# Mutating a minibinder against an SCP2 domain-containing protein

The target is an SCP2 domain-containing protein from Actinomycetota, possibly a single domain of it.

Target sequence: MLTDTDPRAAAFVNLHAVLGAVPELVRRVPEARALLDVDPRPVSIAFAVRGGPRAVLAFRDGAVRLVPDRTIGTVLLPFTSPEAFNRMIDGAAPPVPVTGLHRVGFLMRVFAPLTELLTRYLRPSAEDLADPAFRATSTALTLHVAVAAAAQLANEDRSGRFSAAHTADGDVALEVTGSLAYTLRVRDHRMTFLPEPSPSPRAALTFADLDTAGALLAGKVSALACLGDGRMAMRGHIAMVDNVNRILDRVGQYLGE

Starting binder: SNEFLLSMVIFVLSGYEYDENDFDDHEEYKKELMFSKGLRIVKKNTEFTEENVYSKLLEIEDIVNKIFDGLDEDEIESLDEEDLEELFEKAQ

Here is the predicted structure of the unmutated complex.
Amino acid sequence: MLTDTDPRAAAFVNLHAVLGAVPELVRRVPEARALLDVDPRPVSIAFAVRGGPRAVLAFRDGAVRLVPDRTIGTVLLPFTSPEAFNRMIDGAAPPVPVTGLHRVGFLMRVFAPLTELLTRYLRPSAEDLADPAFRATSTALTLHVAVAAAAQLANEDRSGRFSAAHTADGDVALEVTGSLAYTLRVRDHRMTFLPEPSPSPRAALTFADLDTAGALLAGKVSALACLGDGRMAMRGHIAMVDNVNRILDRVGQYLGE
Amino acid sequence: SNEFLLSMVIFVLSGYEYDENDFDDHEEYKKELMFSKGLRIVKKNTEFTEENVYSKLLEIEDIVNKIFDGLDEDEIESLDEEDLEELFEKAQ
Repeated sequence: MLTDTDPRAAAFVNLHAVLGAVPELVRRVPEARALLDVDPRPVSIAFAVRGGPRAVLAFRDGAVRLVPDRTIGTVLLPFTSPEAFNRMIDGAAPPVPVTGLHRVGFLMRVFAPLTELLTRYLRPSAEDLADPAFRATSTALTLHVAVAAAAQLANEDRSGRFSAAHTADGDVALEVTGSLAYTLRVRDHRMTFLPEPSPSPRAALTFADLDTAGALLAGKVSALACLGDGRMAMRGHIAMVDNVNRILDRVGQYLGE
Repeated sequence: SNEFLLSMVIFVLSGYEYDENDFDDHEEYKKELMFSKGLRIVKKNTEFTEENVYSKLLEIEDIVNKIFDGLDEDEIESLDEEDLEELFEKAQ
């Protein structure tokens, strides 16, 4: 059905948005940076999904970058299909590297714990969320994933592509007042996520605080209610924001809520 | 569980041939080649099990790193597969 999730689009979300949040995890979380210090030698992990996405996570100098459309690196993790990759992401199958086993120490002592730490922040327990500092970081990372996923669905999901086809060129800022700003850059009906403020936004969607953003992402409040009471505001080219909101609703269907 | 590490060892021991062009760093390519030779050498005297595979892989990685820490770029470039195997055997 047109409303069902698409395994190929899900693989793009899983690689570019979920694993793509590892750089942001390292930027925000001291424990993530400490893990990188366990084996600080440069290394990269290439994910190659037949019929789906490909990218490299590059680890160097205490930082992480996601490099799209590349399969050359130190460790290569190939997948025969988007479904196989999605199963690995869900924990139903282990990865099997083709190259890079000489970096097993990094894979087991750094990368695996990083993915566990990311999972804890993206799917926190009620106990985790009771800590305000943990909750703020969890919400920021969840928003990072959601906005990055919106870009992927705008490009790869049938419903998302329909919304993107009706979206004017320019930057849409996604902001939390006094906290953070992310950018969805629209060009020729395709979207790119940038984990930084726009220098020149054409439109913006602004949340009053992280708790509002977290409640909306969890489906606990409606966007309409938040607009009505000022917890959320739109400015600039409103039709662009409306289309982005439709894609963000679609993200919820892919991220399992 | 270390079951997937055993799967990776079995894959490498099956005779996978590495392509230098898949690596963006020549030293990483040579390290992988030496590592694969080290697996074969260790296999001759040790059965890889779910219990020991991780510690054995770390030991091989440490040996490979110590060897390469003692080499410069010109030396690394000059080593063929037989040289890599011999260096590992001597360091073991």

All structures and binding effects here are computed, and only experiments could confirm them.

## Trial 1

The binder's Leu5 touches target Met108, and its Lys31 lies against target His102, near Arg41. Suppose we put phenylalanine in place of Leu5 and alanine in place of Lys31. Is that an upgrade?

No, the prediction is a large downgrade. Phe5 adds target Val104 and Ala31 keeps His102, while binder Phe11 loses target Val98. These small shifts do not explain the drop.

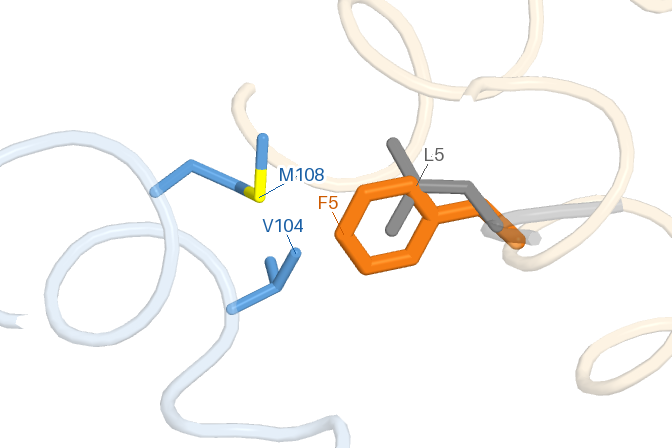
Phenylalanine in place of Leu5, with the old side chain gray, the new one orange, and target Val104 and Met108 blue. The close-ups each come from a single predicted structure, whose polar contacts are dashed; the text follows the consensus of the predictions, so the two can differ.

## Trial 2

Back in the starting binder, Phe11 rests on target Val98 and Lys31 on target His102. Which way, if any, does binding move with isoleucine in place of Phe11 and arginine in place of Lys31?

Upward, by prediction, and this becomes the current lead. Ile11 only grazes the target. Arg31 lies against target Arg41 despite their like charges, and Arg41 switches its salt bridge from binder Glu61 to Glu28. Arginines can stack when a carboxylate offsets their charge, which may help here, though either mutation could be responsible.

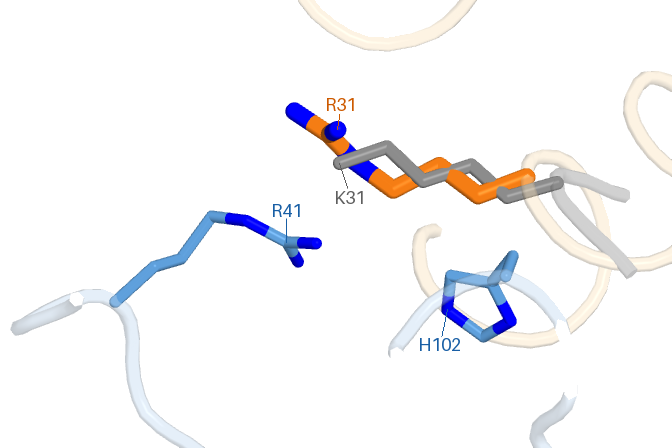
Arginine in place of Lys31, with target Arg41 and His102.

## Trial 3

Binder Phe23 touches target Thr99, while binder Glu32 hydrogen-bonds to the target backbone from Gly100 to His102 and to the histidine ring. Does binding differ with tyrosine in place of Phe23 and aspartate in place of Glu32?

Yes, it is predicted to be stronger, and both mutations join the current lead. Those contacts survive, and binder Asp32 and Glu28 now nestle against His102. The shorter acid may draw that loop closer, but its effect cannot be separated from the tyrosine's.

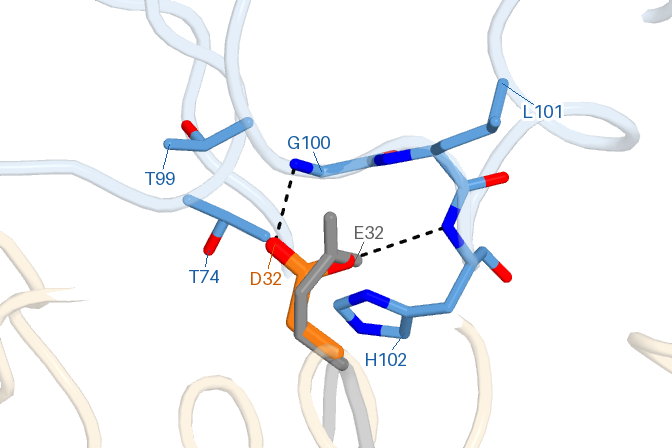
Aspartate in place of Glu32, with target Gly100, Leu101 and His102.

## Trial 4

Binder Asp24 hydrogen-bonds to target Ser44 and touches Ile72 and Gly73; binder Arg31 meets target Arg41 and His102. Suppose we try glutamate in place of Asp24 and lysine in place of Arg31. An upgrade?

No, a steep computed downgrade. Glu24 trades Ser44 for a salt bridge with target Arg70. Binder Asp22 loses its backbone hydrogen bond to Gly73, and binder Glu28 its bridge to Arg41. The losses seem to outweigh the new ion pair.

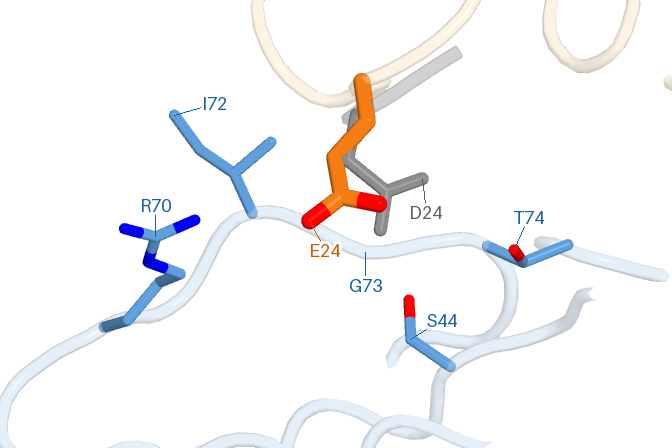
Glutamate in place of Asp24, with target Ser44, Arg70, Ile72 and Gly73.

## Trial 5

Binder Tyr54 covers target Val104 and Met108, and Arg31 leans on target Arg41. Where does binding go with tyrosine in place of Arg31 and leucine in place of Tyr54?

Downward, in the prediction. Leu54 reaches only Met108, Tyr31 touches only target His102, and binder Glu28 again loses Arg41. Both thinner hydrophobic cover and the broken bridge may contribute.

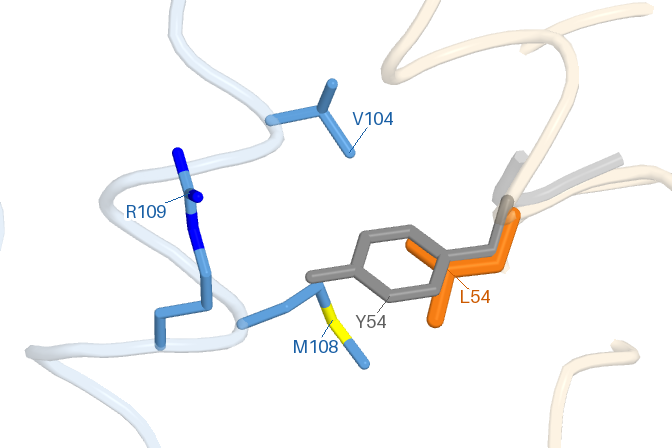
Leucine in place of Tyr54, with target Val104, Met108 and Arg109.

## Trial 6

Binder Phe4 sits against target Pro94 and Met108, and Asp24 bonds to target Ser44. Do methionine in place of Phe4 and glutamate in place of Asp24 change binding?

Yes, it is expected to weaken. Met4 shifts to target Pro95 and Pro97, while Glu24 pairs with target Arg70 and leaves Ser44, Ile72 and Gly73. Binder Tyr16 and Tyr18 lose target Thr99, suggesting that the binder's loop is displaced.

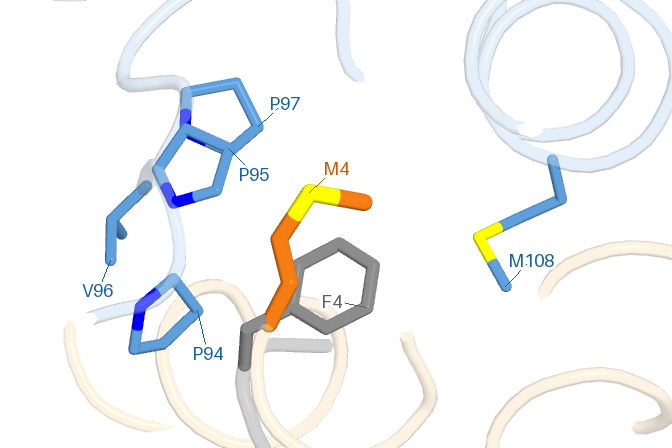
Methionine in place of Phe4, with target Pro94 through Pro97 and Met108.

## Trial 7

Binder Ser7 just brushes target Val96, while Tyr54 spans target Val104 and Met108. Suppose we use glycine in place of Ser7 and glutamate in place of Tyr54. Does that improve things?

No, predicted binding is far worse. Gly7 has no stable contact, and Glu54 keeps only Met108. Glycine may loosen the first helix, and a charge probably suits this hydrophobic patch poorly.

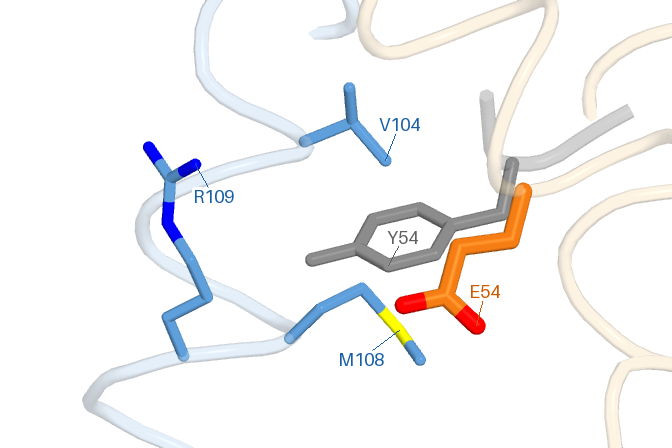
Glutamate in place of Tyr54, with target Val104, Met108 and Arg109.

## Trial 8

In the binder's loop, Tyr16 touches target Val98 and Thr99, and Asp24 meets target Ser44, Ile72 and Gly73. Which way does binding move with phenylalanine in place of Tyr16 and glutamate in place of Asp24?

The predicted direction is down. Phe16 loses Thr99, and Glu24 keeps Ser44 but loses Ile72. Binder Asp22's bond to Gly73 also goes, so the Ser44 bond alone seems insufficient to seat this loop.

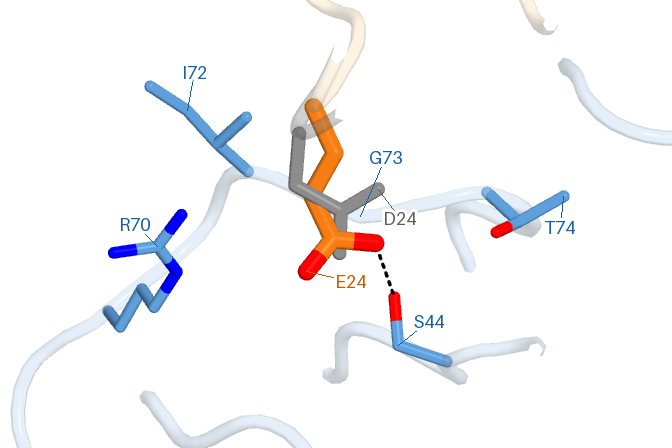
Glutamate in place of Asp24, with target Ser44, Ile72 and Gly73.

## Trial 9

Binder Tyr16 lies over target Val98 and Thr99, and Asp32 grips the target backbone just beyond them. Is binding any different with isoleucine in place of Tyr16 and serine in place of Asp32?

Yes, it is modelled as weaker. Ile16 hardly reaches Val98, and Ser32 touches target His102 without any of the former hydrogen bonds. A lone hydroxyl probably cannot replace a carboxylate that gathers several backbone amides.

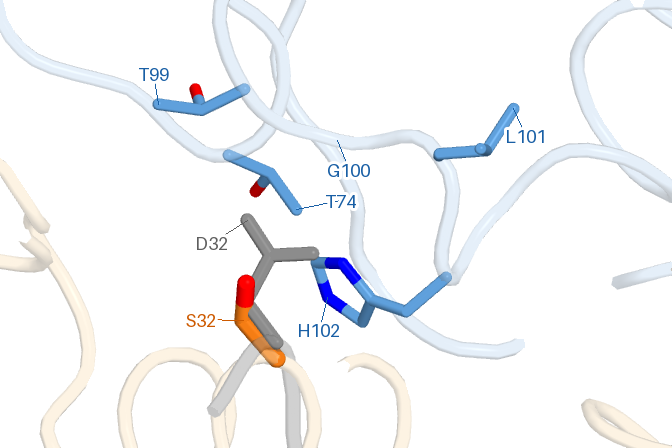
Serine in place of Asp32, with target Gly100, Leu101 and His102.

## Trial 10

Binder Ser7 skims target Val96, and Asp22 bonds backbone to backbone with target Gly73. Suppose we put glutamate in place of Ser7 and leucine in place of Asp22. Is that an upgrade?

No, a large predicted downgrade. Yet Glu7 contacts Val96, and Leu22 keeps the backbone bond. Farther away, binder Glu28 loses its bridge to target Arg41, which may matter, but the local contacts offer no explanation.

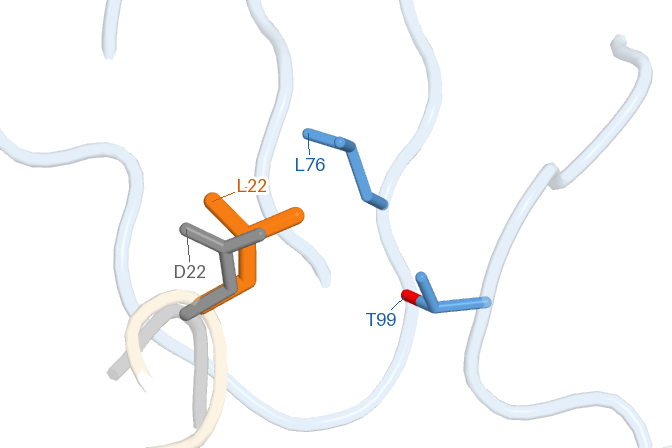
Leucine in place of Asp22, with target Leu76 and Thr99.

## Trial 11

Binder Met8 fits against target Pro97 and Leu101, and Asp22's backbone holds target Gly73. Where do tryptophan in place of Met8 and threonine in place of Asp22 take binding?

Sharply downward, by prediction. The binder cannot be placed reliably, so there are no new contacts to read. Tryptophan may be too bulky here, though the threonine could also be responsible.

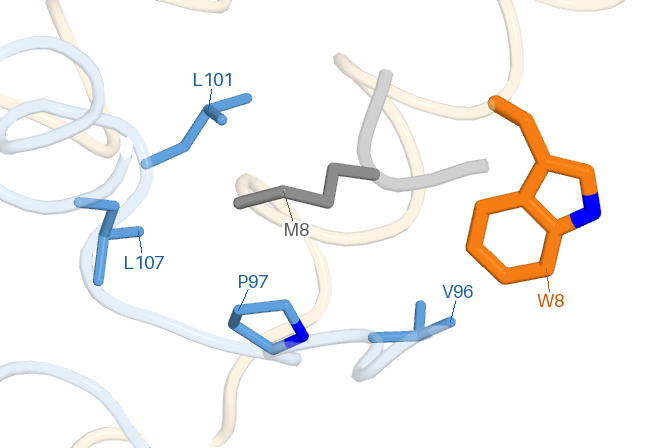
Tryptophan in place of Met8, overlaid on the earlier design's pose, with target Val96, Pro97, Leu101 and Leu107.

## Trial 12

Binder Tyr23 rests on target Thr99, and Leu57 on target Leu101 and Val104. Does binding change with lysine in place of Tyr23 and tyrosine in place of Leu57?

Yes, it is predicted to be much weaker. Lys23 gains hydrogen bonds to target Thr74 and Thr99, and Tyr57 to the target backbone at Leu101, Val104 and Gly105. However, binder Phe4, Tyr18 and Asp22 lose contacts, so accommodating the new bonds may spoil the wider fit.

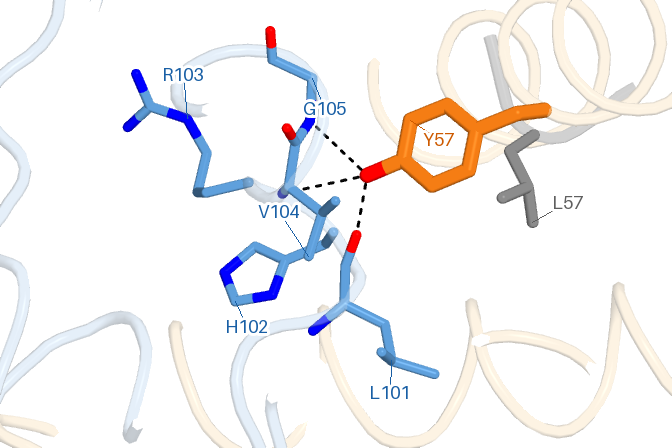
Tyrosine in place of Leu57, with target Leu101 through Gly105.

## Trial 13

Binder Leu58 lightly touches target Val104 and Gly105. Binder Glu61 hydrogen-bonds to their backbone, close to the target's like-charged Asp39. Suppose we try alanine in place of Leu58 and aspartate in place of Glu61. An improvement?

No, predicted binding falls steeply, with no dependable bound arrangement. Aspartate may be too short to reach that backbone, although the loss of leucine could count too.

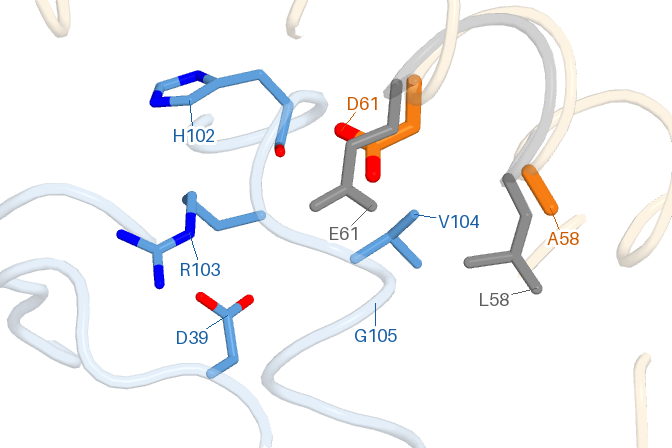
Aspartate in place of Glu61 and alanine in place of Leu58, with target Asp39 and His102 through Gly105.

## Trial 14

Binder Tyr23 meets target Thr99, and Tyr54 meets target Val104 and Met108. Which way does binding go with lysine in place of Tyr23 and phenylalanine in place of Tyr54?

Far downward, in the prediction, and the binder's placement is uncertain. Both designs with Lys23 fare badly, hinting that a ring matters there, but neither tests that mutation alone.

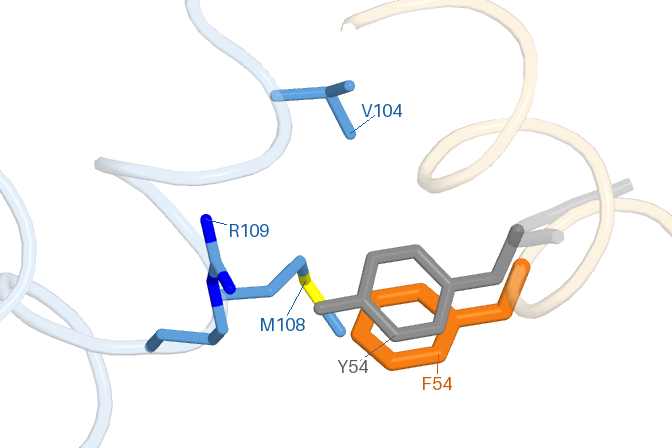
Phenylalanine in place of Tyr54, overlaid on the earlier design's pose, with target Val104, Met108 and Arg109.

## Trial 15

Binder Asp24 bonds to target Ser44, and Phe35 covers target Leu101 and His102. Do asparagine in place of Asp24 and methionine in place of Phe35 make a difference?

Yes, computed binding is far weaker. Met35 keeps both partners, but Asn24 bonds to the backbone of target Ile72 instead of Ser44. Binder Tyr16, Tyr18 and Asp22 lose contacts, again suggesting a shifted loop.

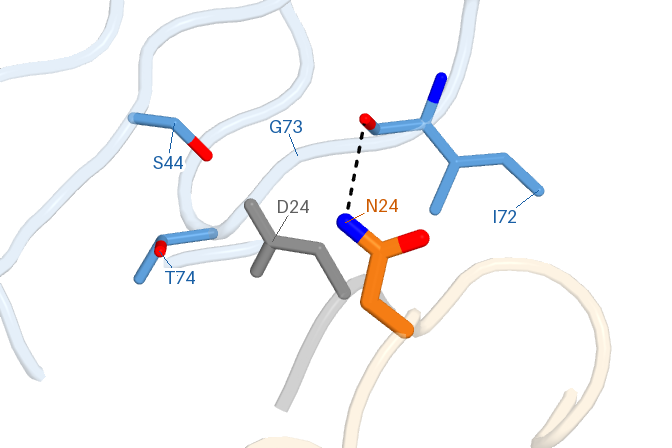
Asparagine in place of Asp24, with target Ser44, Ile72 and Gly73.

## Trial 16

Binder Asp24 holds target Ser44, and Arg31 sits beside the target's positive Arg41. Suppose we put glutamate in place of both Asp24 and Arg31. Is that an upgrade?

No, a large predicted downgrade, with no trustworthy model of the complex. An opposite charge near Arg41 sounds attractive, but it may repel binder Glu28 and Asp32, and every design with Glu24 has fallen behind.

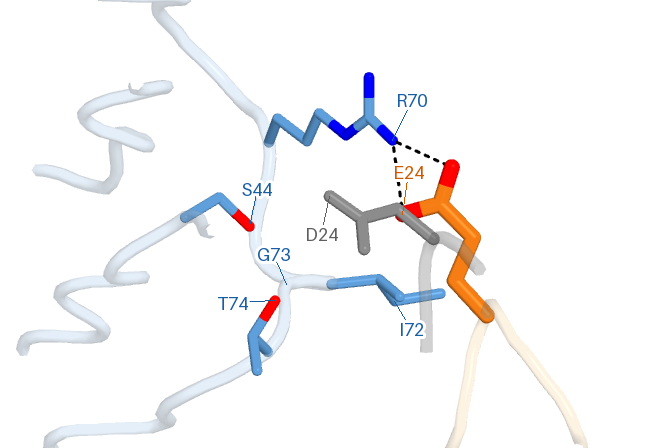
Glutamate in place of Asp24, with target Ser44, Arg70, Ile72 and Gly73.

## What does this target want?

The best predicted design comes from trial 3 and carries Ile11, Tyr23, Arg31 and Asp32.

Final binder: SNEFLLSMVIIVLSGYEYDENDYDDHEEYKRDLMFSKGLRIVKKNTEFTEENVYSKLLEIEDIVNKIFDGLDEDEIESLDEEDLEELFEKAQ

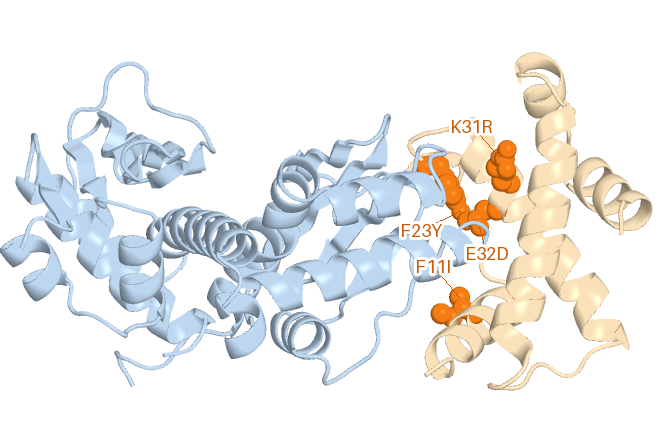
The final complex, with the target pale blue, the binder pale orange and side chains that differ from the start as orange spheres.

The predictions favor acids of suitable reach along the target backbone from Gly100 to Gly105: aspartate at binder position 32 and glutamate at 61. They also favor binder Arg31 and Glu28 together at target Arg41, and binder Asp24 beside target Ser44, with the backbone of binder Asp22 bonded to target Gly73.

Around these polar anchors, they favor tyrosines at binder positions 16, 18 and 23 over target Val98 and Thr99. The binder's Phe4, Met8, Phe35, Tyr54 and Leu57 supply hydrophobic cover for the target's Pro94, Pro97, Leu101, Val104 and Met108.

In the binder, the predictions argue against lengthening or neutralizing Asp24, replacing Arg31, removing the acid at 32, shortening Glu61, adding bulk at 8, or placing charge at 23 or 54. Because the mutations all come in pairs, each preference is an inference. A new salt bridge or hydrogen bond seems to offer little when the surrounding fit suffers.